Q: The target is a bacterial DinB-like domain-containing protein: MSVKQSLKTLLARDLSRLFKEIENYKDETKLWIIAEDISNSGGNLCLHLIGNLSTYLAKELGGFPYERDRPAEFSTKGLSKETLLTMLKALSEKVEKTMESLTDEQLSANYPDEVLGYPMTSEYFIIHLSGHLNYHLGQINYHRRLLDTQS

The starting design is a 79-residue minibinder: GFEDEEQLDFTEAEKREIFRGGRMLLQRLQNELAEAEEAPDADSPEVKKIIRELRKKIDKLIDAIWDGSASAIYYMLNN

In silico complex, binder last:
């Protein structure tokens, strides 16, 4: 089993988990709550993951047009849960197509931009992006569990 | 949040310098946090507030570095 096939499978799994985490917010207004000791809401972290993966994976490696507005990922409030889920479905399809299209030669080549401040292969960076997805997925899970409680 | 950061385009050489500066700032903030946490008055309301602010700033910087946002790091280096 190749690293490419593993990354394709795991990214699909984890984007499906993200979809379910957003879907599981019972009170969608809680998506946008920022508690005293945290910096970001679950809704904003979801928008951030969409912007991150749309830019560095779907656009750069998959050719899907996207204009990122990273500050807006954190300033936007009050989108409906349905809107976020629609955006996640669209992202998941583009990520799947992107991962399917990548060749071993493309993966071993340097990523076209020194995004992290040093040269790296595209394979290295996709592994990084998978870690970044899971990092914020964990934050969203705890945001939901702590703040979307029914009294 | 990152609501106030300015989106800027940087050369690869500028990105390398910004990321180096970001890592140096992170080390400095982590040292400051450790000093505050070990202070004799660490349980005072004043020091607790400093600790919370340092933790939030450290988390924001780590997120900017991990997201690959030279603009966010640059903003933090100048603010």
């Amino acid at each position: 089993m190749s690293v490419k096939q593993s990354l394709k499978t795991l990214l699909a799994r984890d984007l499906s988990r993200l979809f379910k985490e957003i879907e599981n917010y019972k009170d969608e207004t809680k998506l946008w709550i920022i508690a005293e000791d945290i910096s970001n809401s679950g809704g904003n972290l979801c928008l951030h993951l969409i912007g991150n993966l749309s830019t560095y994976l779907a656009k750069e490696l998959g050719g899907f047009p996207y204009e990122r507005d990273r500050p807006a990922e954190f300033s936007t409030k009050g989108l409906s849960k349905e809107t976020l889920l629609t955006m996640l479905k669209a992202l998941s399809e583009k990520v799947e197509k992107t991962m399917e299209s990548l060749t071993d030669e493309q993966l071993s080549a340097n990523y076209p931009d020194e995004v992290l401040g040093y040269p790296m292969t595209s394979e290295y960076f996709i592994i990084h992006l998978s870690g970044h997805l899971n990092y914020h997925l964990g934050q969203i899970n705890y945001h939901r569990r702590l703040l979307d409680t029914q009294s | 949040g990152f609501e106030d950061e300015e989106q800027l385009d940087f050369t690869e050489a500028e990105k390398r310098e910004i990321f180096r500066g970001g890592r140096m700032l992170l080390q400095r903030l982590q040292n400051e946090l450790a000093e505050a946490e070990e202070a004799p008055d660490a349980d005072s309301p004043e020091v607790k507030k400093i600790i919370r602010e340092l933790r939030k700033k450290i988390d924001k910087l780590i997120d900017a570095i991990w997201d690959g946002s030279a603009s966010a790091i640059y903003y933090m280096l100048n603010n």

Where do they meet?

A: The binder's opening loop lies along target Arg70, Pro71, Phe74 and Ser75. Its first helix faces the target loop from Asp113 to Gly117, and its second reaches target His48, Asn52, Tyr56, His128, His132 and Tyr135. All structures and binding changes here are computed, not measured.

Q: Taking that design as the template, the best so far, do E3K, Q7S and D67P together weaken or strengthen its grip?

A: They weaken the predicted grip greatly. In the template, binder Asp67 ends the second helix, forming salt bridges with target Arg68 and Arg70, hydrogen bonding to Asn52 and Tyr56, and resting against His48. Binder Glu3 touches target Phe74 and Ser75, and binder Gln7 bonds to the backbone of target Arg70. Proline removes Asp67's charge and may distort the helix, but the candidate cannot be placed reliably, and no single mutation can be blamed.

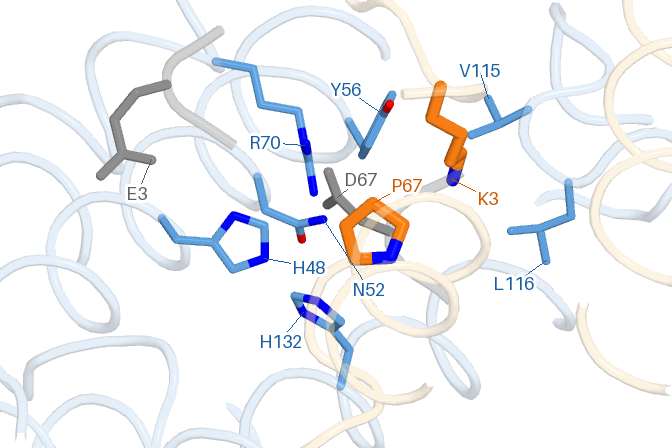
D67P and E3K on the template's pose near target His48, Asn52 and Arg70, with old side chains gray, new ones orange and target residues blue. In every panel, a dashed line is a polar contact in that particular model; the text follows the consensus of the predictions, so the two can differ.

Q: Is Q7I alone harmful or helpful to the complex?

A: Neither; it is predicted to be roughly neutral, so the template stays. Isoleucine cannot make glutamine's hydrogen bond to the backbone of target Arg70, but still leans on Pro71. That bond appears dispensable here.

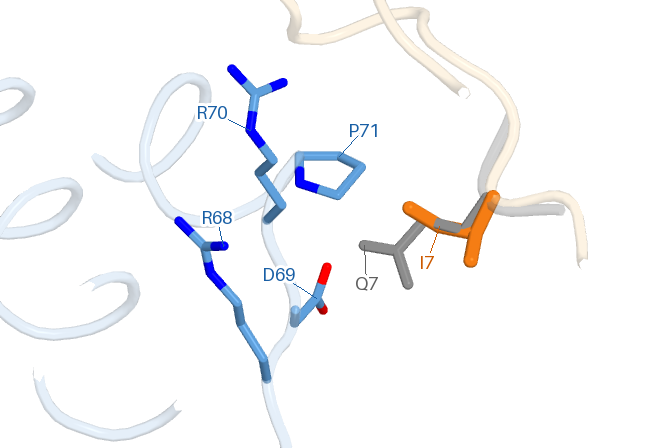
Q7I beside target Arg68, Asp69, Arg70 and Pro71.

Q: Assess whether E3P, E5D and D67A damage binding.

A: They do; predicted binding suffers badly, and no dependable pose emerges. Alanine cannot supply binder Asp67's salt bridges. The other mutations alter binder Glu3, beside target Phe74, and shorten binder Glu5, which pairs with target Arg70. Any of the three could contribute.

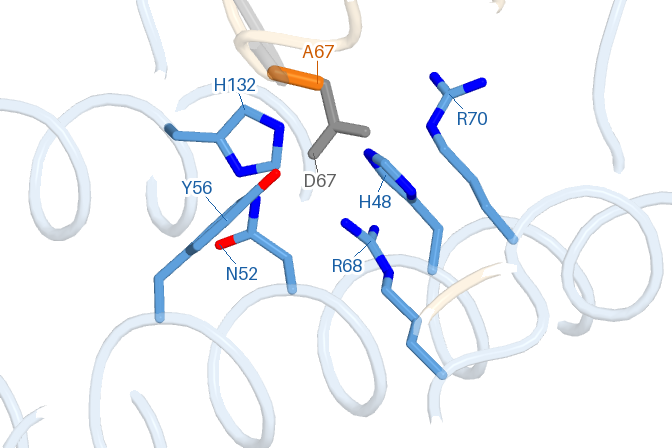
D67A on the template's pose among target His48, Asn52, Arg68 and Arg70.

Q: Do E3V, K15H and D67L leave the target bound more firmly than the template does?

A: No, far less firmly in the prediction. Leucine brings a hydrophobic side chain to aspartate's polar site, and histidine is unlikely to preserve the salt bridge from binder Lys15 to target Asp113. Both are inferences, since the new contacts, including those of binder Val3, are uncertain.

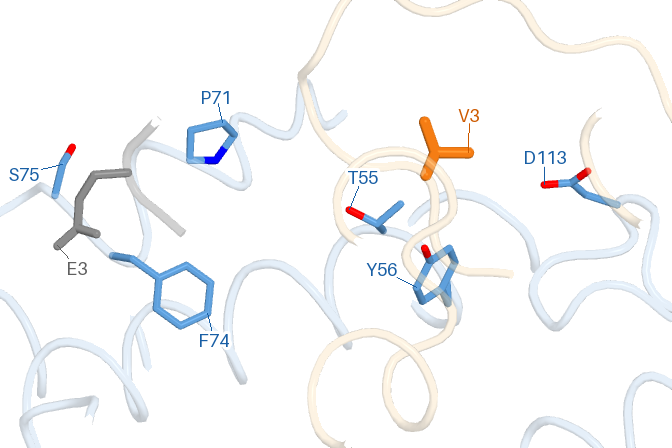
E3V on the template's pose near target Pro71, Phe74 and Ser75.

Q: Do D63Q and D67N weaken or strengthen the grip?

A: They weaken the modelled grip sharply, leaving no trustworthy pose. Two acids become neutral amides: binder Asp63, which hydrogen bonds to target Tyr135, and binder Asp67, which pairs with the target arginines. Amides can still hydrogen bond, so lost charge is a plausible cause.

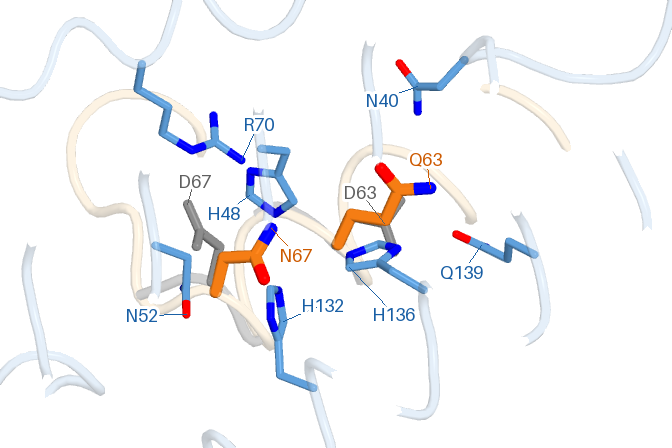
D67N and D63Q on the template's pose near target Asn40, His48, Arg70 and His136.

Q: Is D67N by itself harmful or helpful?

A: It is predicted to be very harmful, again without a clear placement. Asparagine is nearly the size and shape of aspartate but cannot form salt bridges with target Arg68 and Arg70. This isolates binder position 67 and suggests that it needs the carboxylate itself.

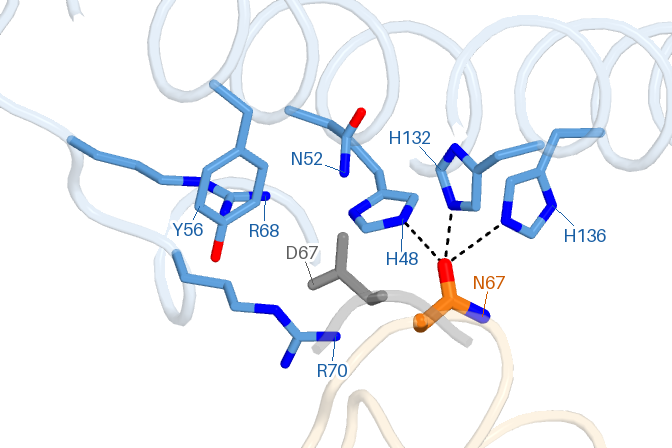
D67N on the template's pose among target His48, Asn52, Arg68 and Arg70.

Q: Assess whether E12N damages binding.

A: It doesn't; predicted binding improves, and this candidate becomes the template. Binder Glu12 sits close to two like charges, target Asp113 and Glu114. Asparagine probably relieves that repulsion, while staying against Glu114 and adding a hydrogen bond to its backbone. Elsewhere, binder Ser69 gains a hydrogen bond to target Arg70, and binder Asp67 loses its bridge to target Arg68.

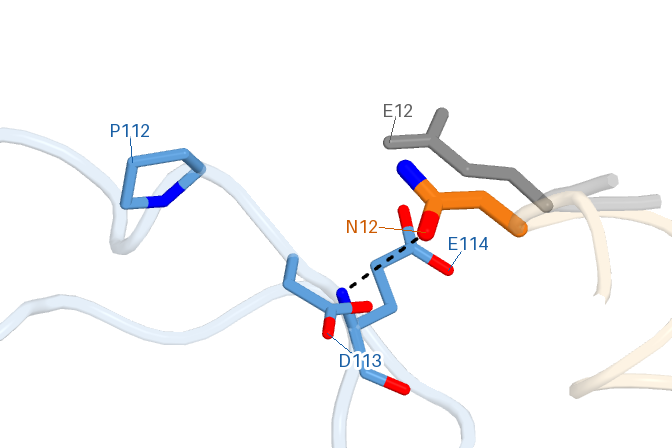
E12N beside target Pro112, Asp113 and Glu114.

Q: Do F2Y and E5Y leave the target bound more firmly?

A: Yes, more firmly as modelled, and both carry forward. The ring at binder position 2 moves from target Phe74 to Ser75. Binder Tyr5 gives up glutamate's salt bridge with target Arg70 and finds no lasting partner. Binder Asn12 gains a bond to the backbone of target Pro112, while binder Gln7 loses its bonds to the target backbone. These contacts do not readily explain the gain.

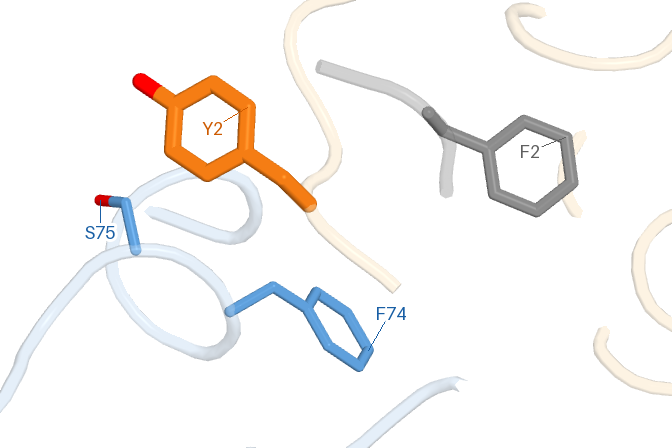
F2Y near target Phe74 and Ser75, with the earlier binder laid onto the new pose.

Q: Does W66L weaken or strengthen the grip?

A: Neither; the predicted grip is essentially unchanged, and the template keeps Trp66. Tryptophan lies against target His132 and Tyr135. The smaller leucine keeps Tyr135, and its backbone bonds to target His128. The binder shifts, losing the backbone bond between its Gly1 and target Ser39. The large ring seems unnecessary.

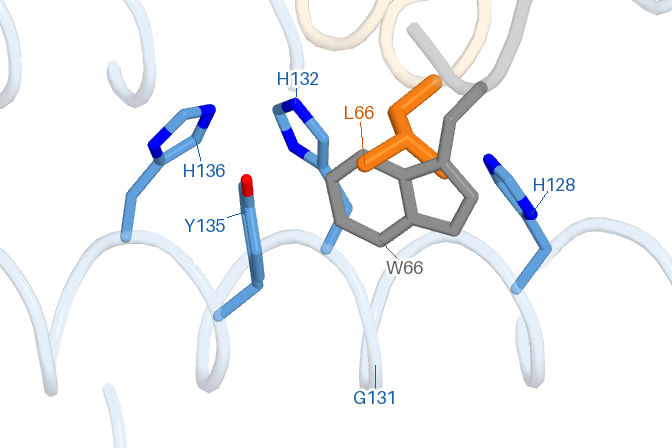
W66L beside target His128, His132 and Tyr135.

Q: Are Q7Y and N12Y harmful or helpful?

A: Very harmful, according to the prediction. Binder position 7 loses touch with target Pro71. Binder Tyr12 still bonds to the backbone of target Pro112, but loses the bond to Glu114 and lies against both Asp113 and Glu114. A bulky ring may suit this acidic loop poorly, though the two mutations are not separated.

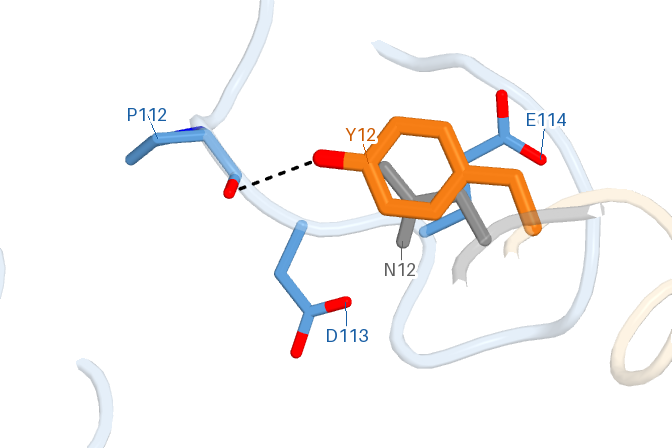
N12Y beside target Pro112, Asp113 and Glu114.

Q: Assess whether E3I, Q7M and N12Y damage binding.

A: They do; computed binding suffers heavily. Binder Ile3 loses the salt bridge that Glu3 now makes with target Arg70, binder Met7 leaves target Pro71, and binder Tyr12 again lacks the bond to target Glu114. The pose moves, and binder Asp67 loses the hydrogen bonds it has in this template to target His48 and His132. Recurrence makes N12Y a suspect without proving it responsible.

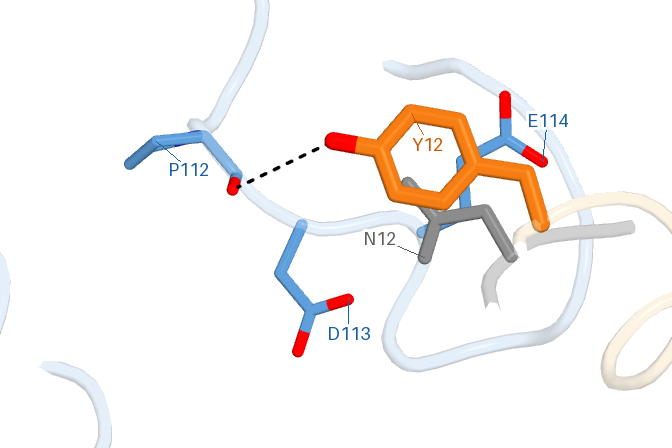
N12Y with the target loop from Pro112 to Glu114.

Q: Do N12V, D67L and S69A leave the target bound more firmly?

A: No, it is expected to be held far less firmly, and the binder's position is unresolved. Valine's side chain cannot reproduce binder Asn12's hydrogen bonds, and leucine cannot pair with target Arg70. Binder Ser69 only grazes that arginine. Given the D67N result, losing the carboxylate may be enough.

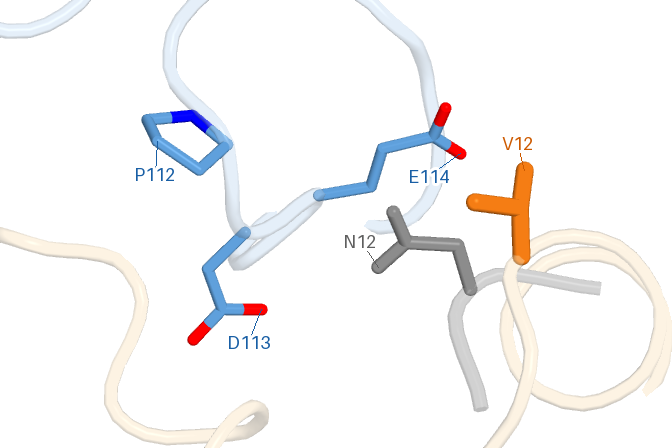
N12V on the template's pose near target Pro112, Asp113 and Glu114.

Q: Does R16M weaken or strengthen the grip?

A: It weakens the predicted grip greatly. Binder Arg16 forms a salt bridge with target Glu114, whereas methionine, long but uncharged, only brushes Gly117. Binder Gly1 also loses target Ser39, but W66L tolerates that loss, so the missing charge pair is the likelier cause.

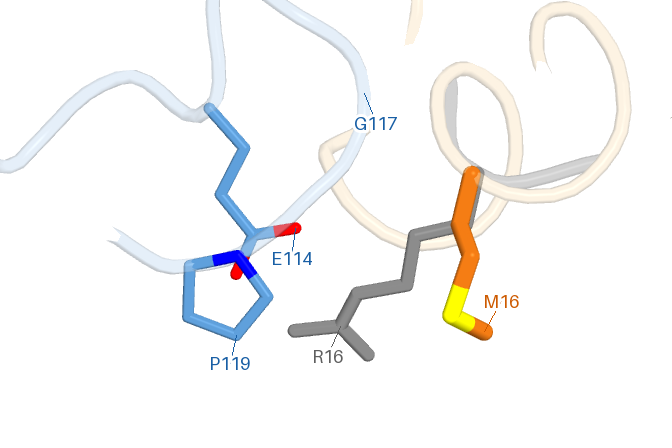
R16M near target Glu114, Gly117 and Pro119.

Q: Is F19V harmful or helpful?

A: Harmful in the model, though less so than R16M. Valine touches target Leu116 and Gly117 just as phenylalanine does, but presumably covers less of that surface. Elsewhere, binder Gly1 loses its bond to target Ser39 and the second helix gains contacts with target His48 and His128, so the explanation is tentative.

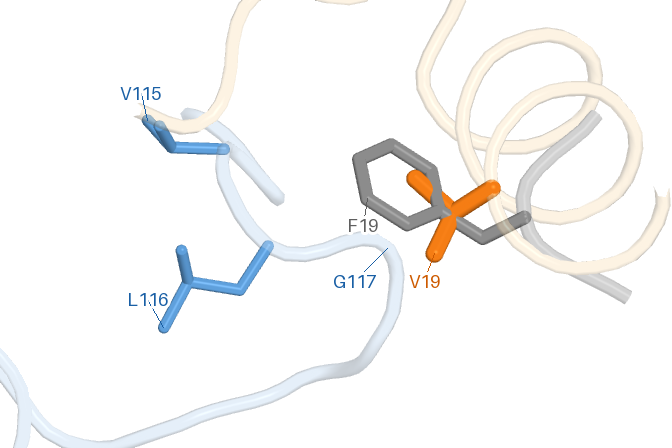
F19V beside target Val115, Leu116 and Gly117.

Q: Assess whether D4G, K60E and W66L damage binding.

A: They don't; predicted binding improves, and all three enter the template. Binder positions 4 and 60 have no persistent target contact before or after. Binder Leu66 again trades target His132 for a backbone bond to His128 while keeping Tyr135. Binder Tyr5 now engages target Arg70 and Pro71, and binder Gln7 bonds to the backbone of target Arg68. Against that, binder Asn12 and Asp67 lose bonds to target Pro112 and the histidines, respectively. Glycine may let the loop settle better, and W66L alone is neutral, but the credit belongs to the combination.

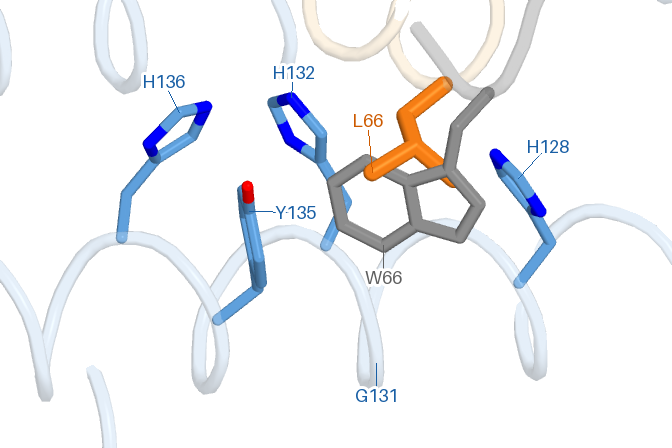
W66L near target His128, Gly131, His132 and Tyr135.

Q: Do E17K, F19V and A34E leave the target bound more firmly than this template does?

A: No, less firmly by prediction. Binder positions 17 and 34 hold no steady contact either way. Binder Phe19 spans target Val115, Leu116 and Gly117, and valine no longer reaches Val115. That fits the result for F19V alone, although the other mutations could contribute.

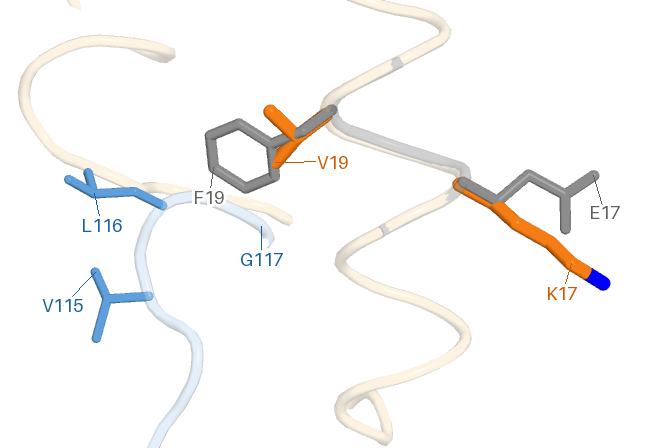
F19V and E17K with target Val115, Leu116 and Gly117.

Q: Which design is best overall?

A: The one carrying F2Y, D4G, E5Y, E12N, K60E and W66L, predicted to bind far better than the start, with a confidently modelled interface: GYEGYEQLDFTNAEKREIFRGGRMLLQRLQNELAEAEEAPDADSPEVKKIIRELRKKIDELIDAILDGSASAIYYMLNN

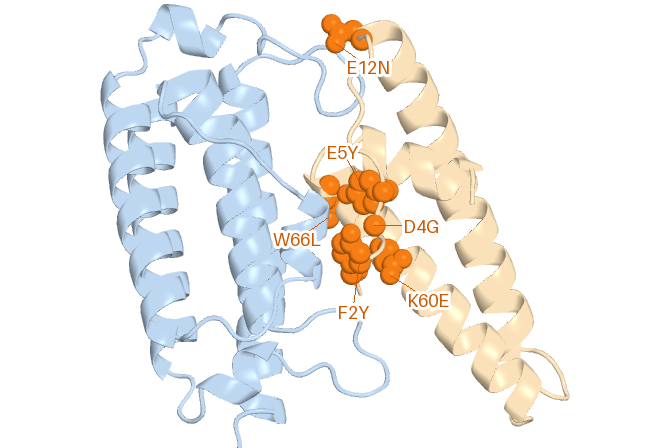
The whole final complex, with the target pale blue, the binder pale orange and side chains that differ from the start as orange spheres.

Q: What does this target want from a binder?

A: The predictions favor aspartate at binder position 67, facing target His48, Asn52, Arg68 and Arg70. Every candidate replacing it fares far worse, even with asparagine alone. At target Asp113 and Glu114, they favor a positive binder Arg16 and a small, neutral hydrogen bonder such as Asn12. Binder Lys15 adds a salt bridge there, though it is never tested alone. Along target Val115 to Gly117, they prefer the broad ring of binder Phe19.

There is more freedom elsewhere on the binder: position 66 accepts leucine or tryptophan against target Tyr135, and position 7 tolerates isoleucine against target Pro71. Binder Tyr2 and Tyr5 also lie against Pro71, with support only as a pair. The predictions argue against neutralizing binder Asp67 or Arg16, shrinking Phe19, or placing an acid, and possibly a bulky ring, at position 12.